Student: The target is an XRE family transcriptional regulator from unclassified Caudoviricetes, possibly one domain of it.

Target sequence: MGVLKIKEAIEMAKSKGVKITQMKIARKIWPDSTPAAQRVNMYNLVNGETARVSPDWIKIISEECGVTADFLLGINKDE

Starting antibody Fv, each chain numbered sequentially: VH: EVQLVESGGGLIQPGGSLRLSCAASGLTISDDIMSWVRQAPGKGLEWVSVIYTDGYIFYADSVKGRFTISRDNSKNTLYLQMNSLRAEDTAVYYCARYHYDDHSWGQGTLVTVSS VL: DIQMTQSPSSLSASVGDRVTITCQASQDDSLELNWYQQKPGKAPKLLIYDDDELYTGVPSRFSGSGSGTDFTFTISSLQPEDIATYYCQQIAINSFTFGQGTRLEIK

This is the structural model for those sequences.
């Protein structure tokens, strides 16, 4: 799995006035994890170091940032 | 109620060693990110070290190789072992818990490194 | 280590004024950006966490904003009890670096 475009999605959302951060996303993806685990998991996800990425995580990021799953995956389609 | 109490500060000569303790109550230190922060007299805050719940540890460049953060979960206590102390290590040392619902600091313990 | 450049280093304002303090990170590595208030002889108190979230019990006149490397802290209407030094702190995975602080005084 390549690097998800999470930072880019956050910047796009912020340009539209959405209050979103990596840690706000992490709290939604891993609500049952400690804050420390959330930080580590988000760091790994942003840097492409996560071994298995859940489709549910991609859905959450897509919804929170207002981007498509294809955008996050780096799939360049004619939209 | 969450409390963090630092101890072990005092006067030490340059090159000496000192171990600081931070006893926690009302929380389990292994469940949170724990950190040491120092403040030299009349100066700003300087981050020293952090230990994550999974045991990853990071240090500021200024103390790397001389200071060691650790914890003893059976005593619910965080430690900072300070070796090869220098005059510029003189500061009040705080322990801090990083948690979005309950962010806590101790009252600090003074370390003075002077000949 | 990441450097945090905080501006201004000191500031004097009147009760009721809008006060703005900025921080700039040397790298865009922030997981979150926090703001603290410290009064003489006391440990710091968290005011704002995760860039823009108000910590429990903190008055709503305090706010944070910004992203990436550029962050802003605002007091919308300065009160006498706001005399303190204010610090930003970048929380990255491997460092928790503070800005050098801003001393705030009331005219």
């Amino acid at each position: 799995m390549g690097v998800l475009k999470i930072k880019e999605a956050i910047e796009m959302a912020k340009s539209k006035g959405v209050k979103i951060t990596q840690m706000k996303i992490a709290r939604k993806i891993w609500p049952d994890s400690t804050p420390a685990a959330q930080r580590v998991n988000m760091y790994n996800l942003v840097n492409g170091e996560t071994a298995r990425v859940s489709p549910d995580w991609i859905k959450i990021i897509s919804e929170e940032c207002g981007v498509t799953a294809d955008f996050l995956l780096g799939i360049n389609k004619d939209e | 109620e969450v409390q963090l109490v630092e101890s072990g500060g005092g006067l030490i000569q340059p090159g000496g060693s000192l171990r600081l303790s931070c006893a926690a109550s009302g929380l389990t230190i292994s469940d949170d990110i724990m950190s040491w922060v120092r403040q030299a007299p009349g100066k700003g805050l300087e981050w020293v070290s952090v230990i994550y719940t999974d045991g990853y540890i990071f240090y500021a460049d200024s103390v790397k190789g001389r200071f060691t953060i650790s914890r003893d979960n059976s005593k619910n206590t965080l430690y900072l072992q300070m070796n090869s102390l220098r005059a510029e290590d003189t500061a009040v040392y705080y322990c801090a818990r990083y948690h979005y619902d309950d962010h806590s600091w101790g009252q600090g313990t003074l370390v003075t490194v002077s000949s | 280590d990441i450097q945090m450049t905080q501006s201004p280093s000191s500031l004097s304002a009147s009760v009721g004024d809008r006060v703005t303090i900025t921080c700039q990170a040397s790298q865009d590595d922030s997981l979150e950006l926090n703001w603290y208030q410290q009064k003489p002889g006391k440990a710091p108190k968290l005011l704002i966490y995760d860039d823009d979230e108000l910590y429990t019990g903190v008055p709503s006149r305090f706010s944070g904003s910004g992203s990436g490397t550029d962050f802003t802290f605002t007091i919308s209407s300065l009160q006498p009890e706001d005399i303190a030094t204010y610090y930003c702190q970048q929380i990255a995975i491997n460092s928790f670096t503070f800005g050098q602080g801003t001393r705030l005084e009331i005219k």

Tutor: Every structure and binding outcome here comes from prediction, not measurement.

Student: In the first trial, is LC D51A predicted to be beneficial, detrimental or neutral?

Tutor: Detrimental. D51, in CDR-L2, forms a salt bridge with target K14 and packs against T21. Alanine cannot pair with lysine, which may explain why the variant has no reliable pose.

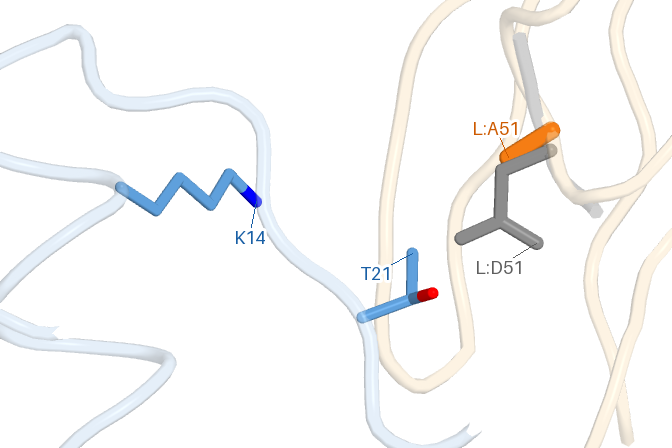
LC D51A by target K14 and T21, with the old side chain gray, the new one orange and target residues blue. The close-ups each come from a single predicted structure, whose polar contacts are dashed; a bond that most other predictions lack is treated as absent in the text.

Student: Is predicted binding weaker or stronger with HC Y100L and LC E53Q?

Tutor: Weaker. Y100, in CDR-H3, rests against target R27 and P35, while E53 pairs with target K24. The variant gives up an aromatic ring and a charge and cannot be placed confidently. Either loss could be responsible.

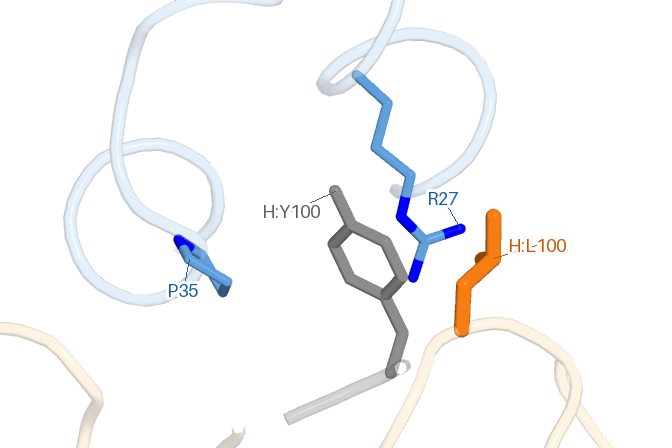
HC Y100L by target R27 and P35.

Student: Would HC D102N be a predicted gain or loss?

Tutor: Neither, so the starting design remains the incumbent. Neither side chain makes lasting contact from this CDR-H3 position. LC L31 loses its packing on target M23, at no evident cost.

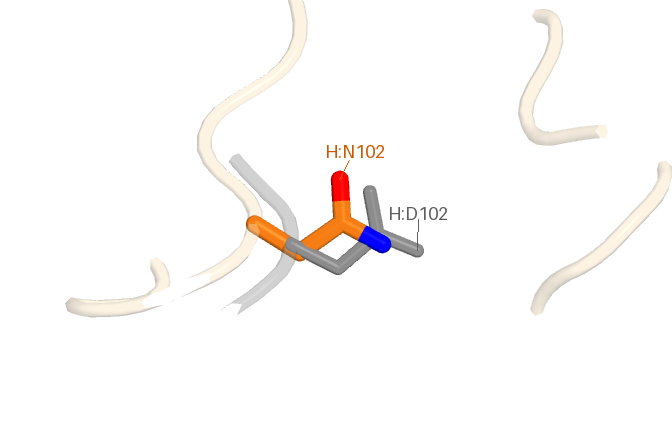
HC D102N, with no target residue near enough to draw.

Student: After LC D50T, does predicted binding go down?

Tutor: Yes, it goes down. D50 hydrogen-bonds to target T21 and forms salt bridges with K24 and R27. Threonine can hydrogen-bond but has no charge, a likely reason that no convincing pose emerges.

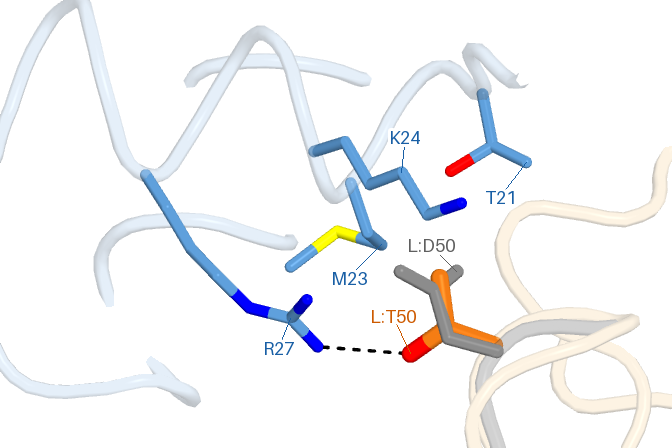
LC D50T by target T21, M23, K24 and R27.

Student: Which predicted label fits LC D28P with LC D52E?

Tutor: Detrimental. D28, in CDR-L1, makes a backbone hydrogen bond with target K7, and D52 packs on K19 and pairs with K24. The pose becomes uncertain. Proline may distort the loop, or glutamate may be too long, but this trial cannot separate them.

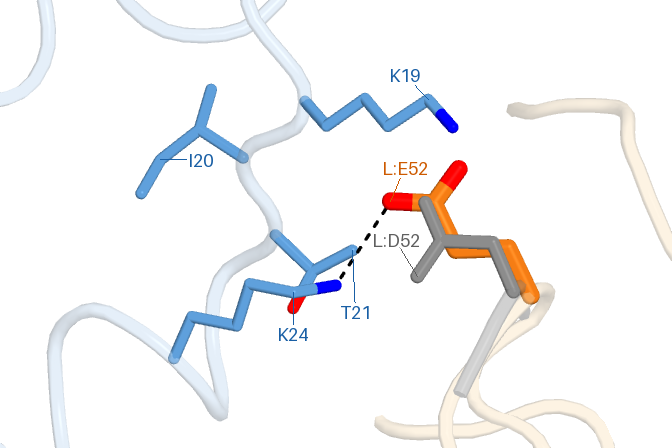
LC D52E by target K19, I20, T21 and K24.

Student: Weaker or stronger in the prediction: LC D52K?

Tutor: Weaker, with no dependable pose. A positive charge replaces the acid beside target K19 and K24, probably turning attraction into repulsion.

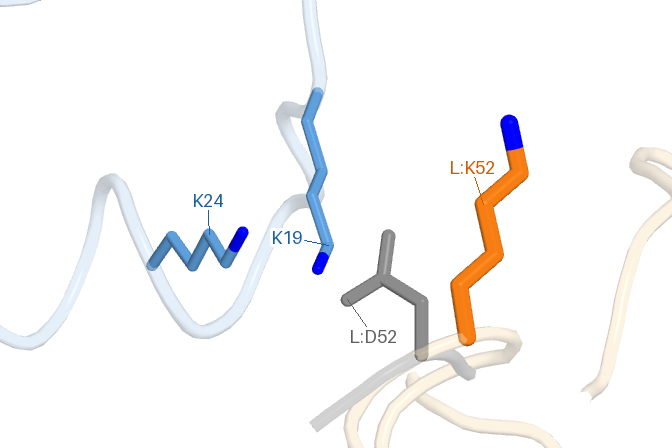
LC D52K by target K19 and K24.

Student: Is HC I33A expected to be a gain or a loss?

Tutor: A large gain, and this becomes the incumbent. Isoleucine in CDR-H1 packs against target A36 and R39, whereas alanine only grazes R39. However, HC D32 now hydrogen-bonds to the A36 backbone, and LC I91 packs on R39. Removing bulk seems to let neighbors settle against this helix.

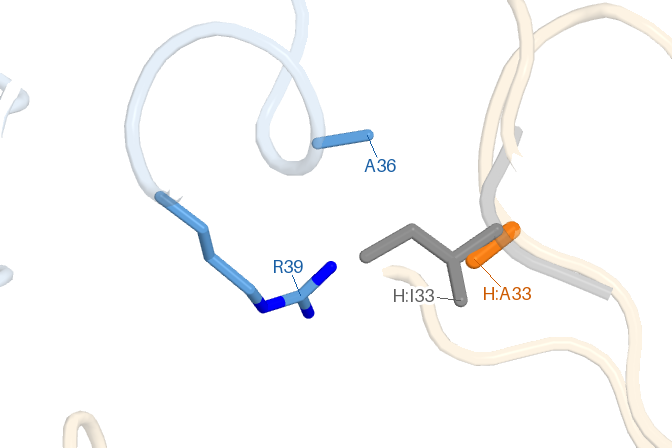
HC I33A by target A36 and R39.

Student: With I33A carried forward, does LC D50E lower predicted binding?

Tutor: Yes, sharply. Glutamate keeps the salt bridge to target R27 and packs on M23, but loses the contacts with T21 and K24. The charge is unchanged, so aspartate's shorter reach appears to matter.

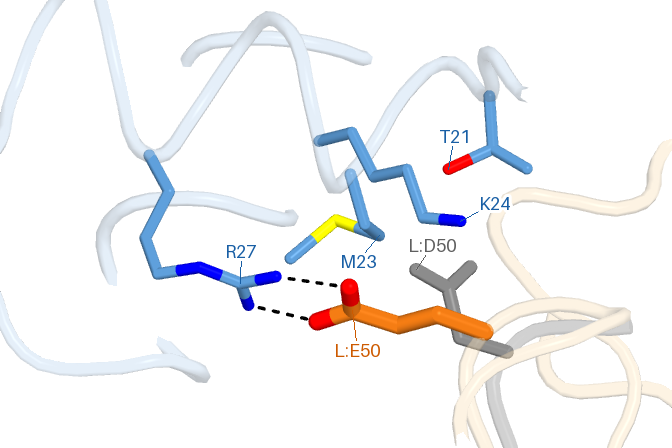
LC D50E by target T21, M23, K24 and R27.

Student: How do the predictions label HC Y100H?

Tutor: Detrimental. Tyrosine packs against target R27 and P35, while histidine hardly reaches either. The smaller, more polar ring probably covers that surface less well.

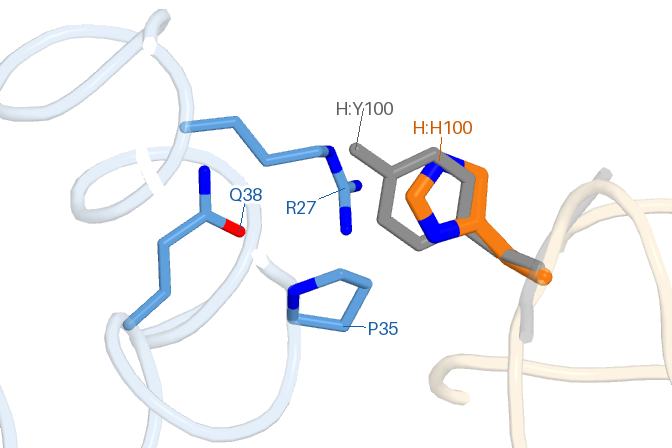
HC Y100H by target R27, P35 and Q38.

Student: Does HC Y100F with LC I93F give weaker or stronger modelled binding?

Tutor: Weaker. F100 still packs on target R27 and P35. In CDR-L3, F93 keeps isoleucine's contacts with V40 and Y43 but loses R39, as does LC I91. New hydrogen bonds, from HC Y52 to R39 and between the backbones of LC L31 and target M23, do not compensate. Poorer packing around R39 is plausible, though the missing tyrosine hydroxyl could also matter.

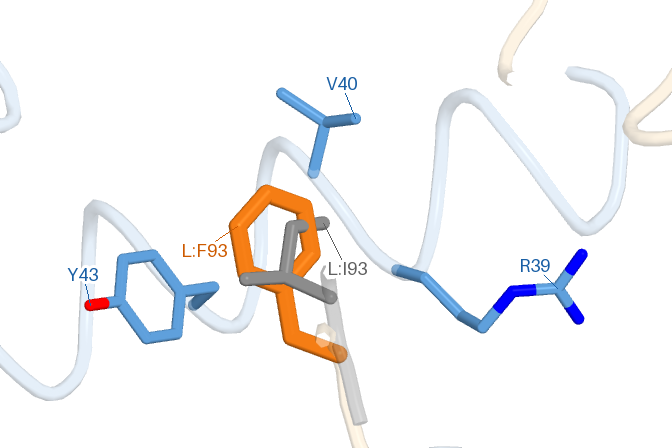
LC I93F by target R39, V40 and Y43.

Student: Would HC T53Q with LC E32T be a computed gain or loss?

Tutor: A loss. T53, in CDR-H2, has no steady contact in the incumbent, and glutamine only brushes target T34, A36 and A37. E32 packs on target M23 and pairs with R39, whereas threonine just skims M23. LC D50 also loses its K24 salt bridge. The lost charge pairs are the likelier cause, though neither mutation is tested alone.

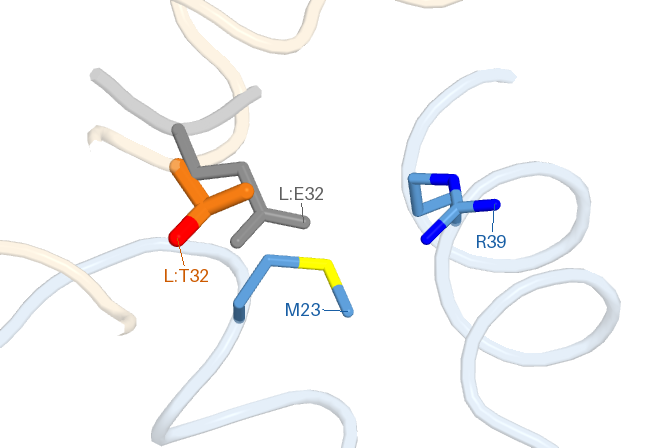
LC E32T by target M23 and R39.

Student: Does predicted binding fall after HC D32Y and HC T53D?

Tutor: Yes, steeply. D32 packs on target P35 and hydrogen-bonds to the A36 backbone, while tyrosine holds no stable contact. D53 gains a hydrogen bond to T34 and packs on A36, but that apparently cannot replace an aspartate anchoring the start of the helix.

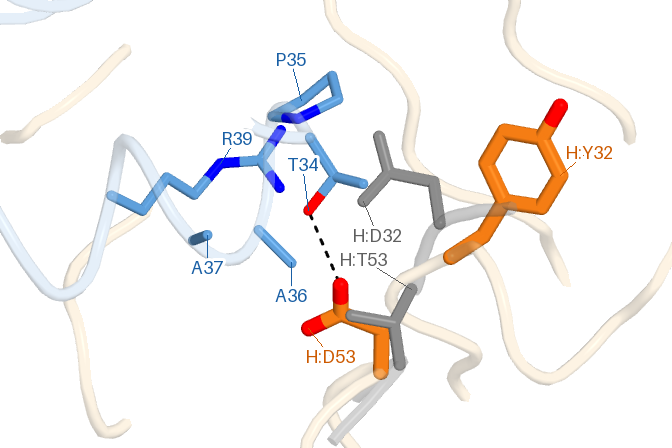
HC D32Y and HC T53D by target T34, P35, A36, A37 and R39.

Student: Beneficial, detrimental or neutral in the model: LC E32Y with LC D50E?

Tutor: Strongly detrimental, with no trustworthy pose. Tyrosine removes the acid facing target R39, and glutamate lengthens the one serving T21, K24 and R27. D50E does badly alone, so tyrosine's share is unclear.

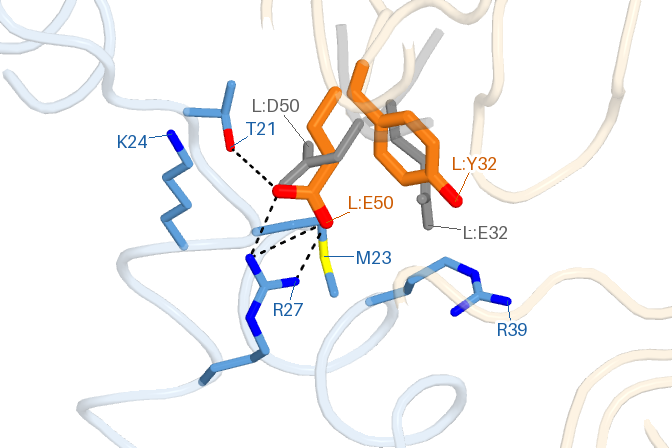
LC D50E and LC E32Y by target T21, M23, K24, R27 and R39.

Student: Is binding predicted to be weaker or stronger with HC A33V and LC D52Y?

Tutor: Much weaker. Valine packs on target A36, and HC D32 loses its backbone bond there, consistent with bulk at position 33 getting in the way. Y52 on the LC packs along target K19, I20 and T21 and hydrogen-bonds to the backbone of the first two, but forfeits the K24 salt bridge. Either loss might outweigh the added contacts.

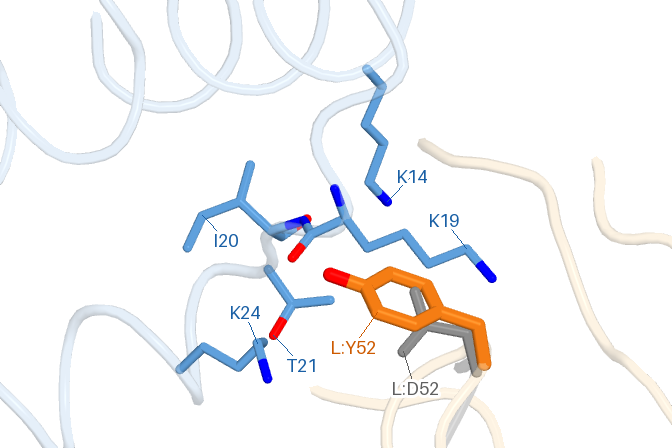
LC D52Y by target K14, K19, I20, T21 and K24.

Student: Are HC T53N and HC H99Y together a predicted gain or loss?

Tutor: A gain, giving a new incumbent. Asparagine lightly touches target T34 and A36, where threonine has no steady contact. Y99 packs on P35, as histidine does, and HC Y100 gains packing on M23. CDR-H3 may sit more snugly, but neither mutation can take the credit alone.

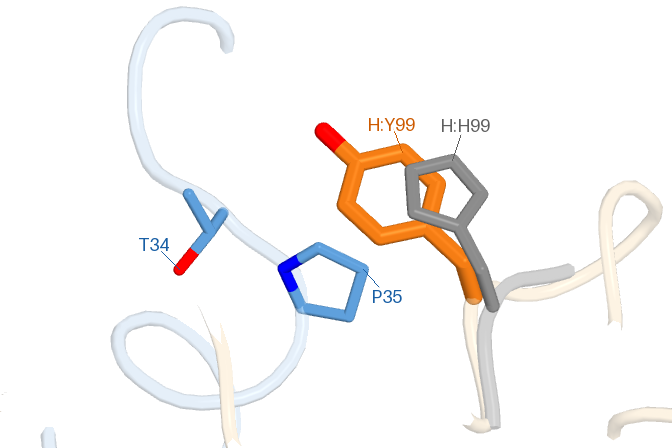
HC H99Y by target T34 and P35.

Student: On this incumbent, does LC D52K reduce expected binding?

Tutor: Yes, greatly, and no confident placement is found. Lysine again replaces the acid that packs on target K19 and pairs with K24. The HC changes apparently cannot offset like charges meeting.

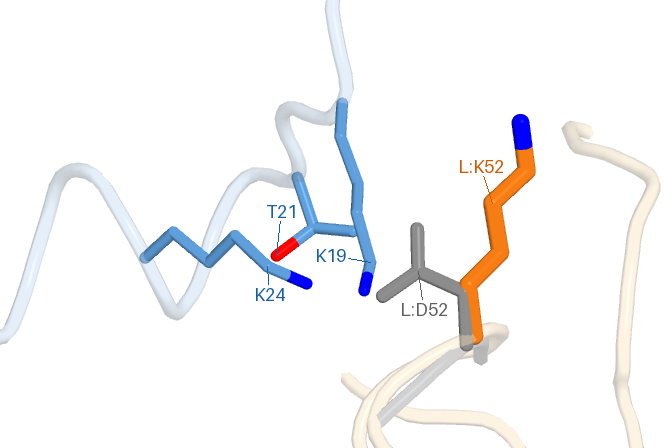
LC D52K, laid onto the earlier design's pose, by target K19, T21 and K24.

Student: What is the predicted label for LC L31M with LC E32D?

Tutor: Detrimental. Methionine keeps leucine's packing on target M23, R39 and M42 and adds Y43, while aspartate preserves the M23 contact and R39 salt bridge. Elsewhere, LC D28 and D50 lose salt bridges to K7 and K24, and LC S30 loses its backbone bond with Q22. These conservative changes may shift the LC loops enough to disturb their neighbors.

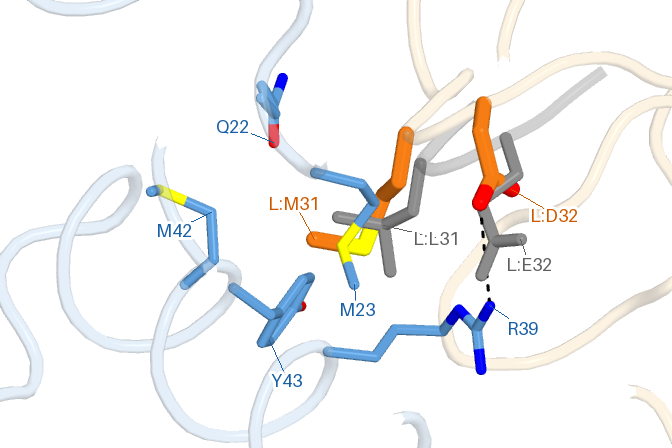
LC L31M and LC E32D by target Q22, M23, R39, M42 and Y43.

Student: Which design is best overall?

Tutor: The one carrying HC I33A, T53N and H99Y. It is predicted to bind far better than the start, with moderate confidence in its interface.

Final sequence: VH: EVQLVESGGGLIQPGGSLRLSCAASGLTISDDAMSWVRQAPGKGLEWVSVIYNDGYIFYADSVKGRFTISRDNSKNTLYLQMNSLRAEDTAVYYCARYYYDDHSWGQGTLVTVSS VL: DIQMTQSPSSLSASVGDRVTITCQASQDDSLELNWYQQKPGKAPKLLIYDDDELYTGVPSRFSGSGSGTDFTFTISSLQPEDIATYYCQQIAINSFTFGQGTRLEIK

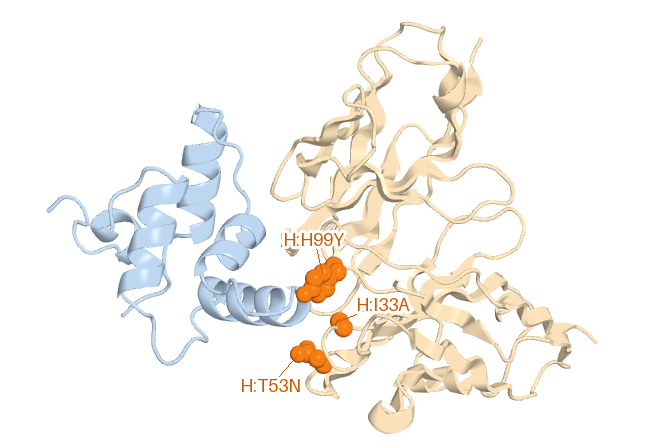
The final complex, with the target pale blue, the binder pale orange and side chains that differ from the start as orange spheres.

Student: What does this target want from a binder?

Tutor: The predictions favor acids facing its basic residues: LC D50 for K24 and R27, D51 for K14, D52 and E53 for K24, E32 for R39, and D28 for K7. The evidence is clearest at positions 50 to 52, and position 50 prefers aspartate to glutamate.

They also favor aliphatic LC L31, I91 and I93 around target R39, with L31 reaching M23 and M42, and I93 reaching V40 and Y43. On the HC, they favor Y100 across target M23, R27 and P35, a small residue at 33, and D32 at the A36 backbone, with N53 and Y99 supported only as a pair.

They argue against neutralizing or reversing the CDR-L2 charges, crowding HC position 33, and trading established salt bridges or backbone bonds for extra packing.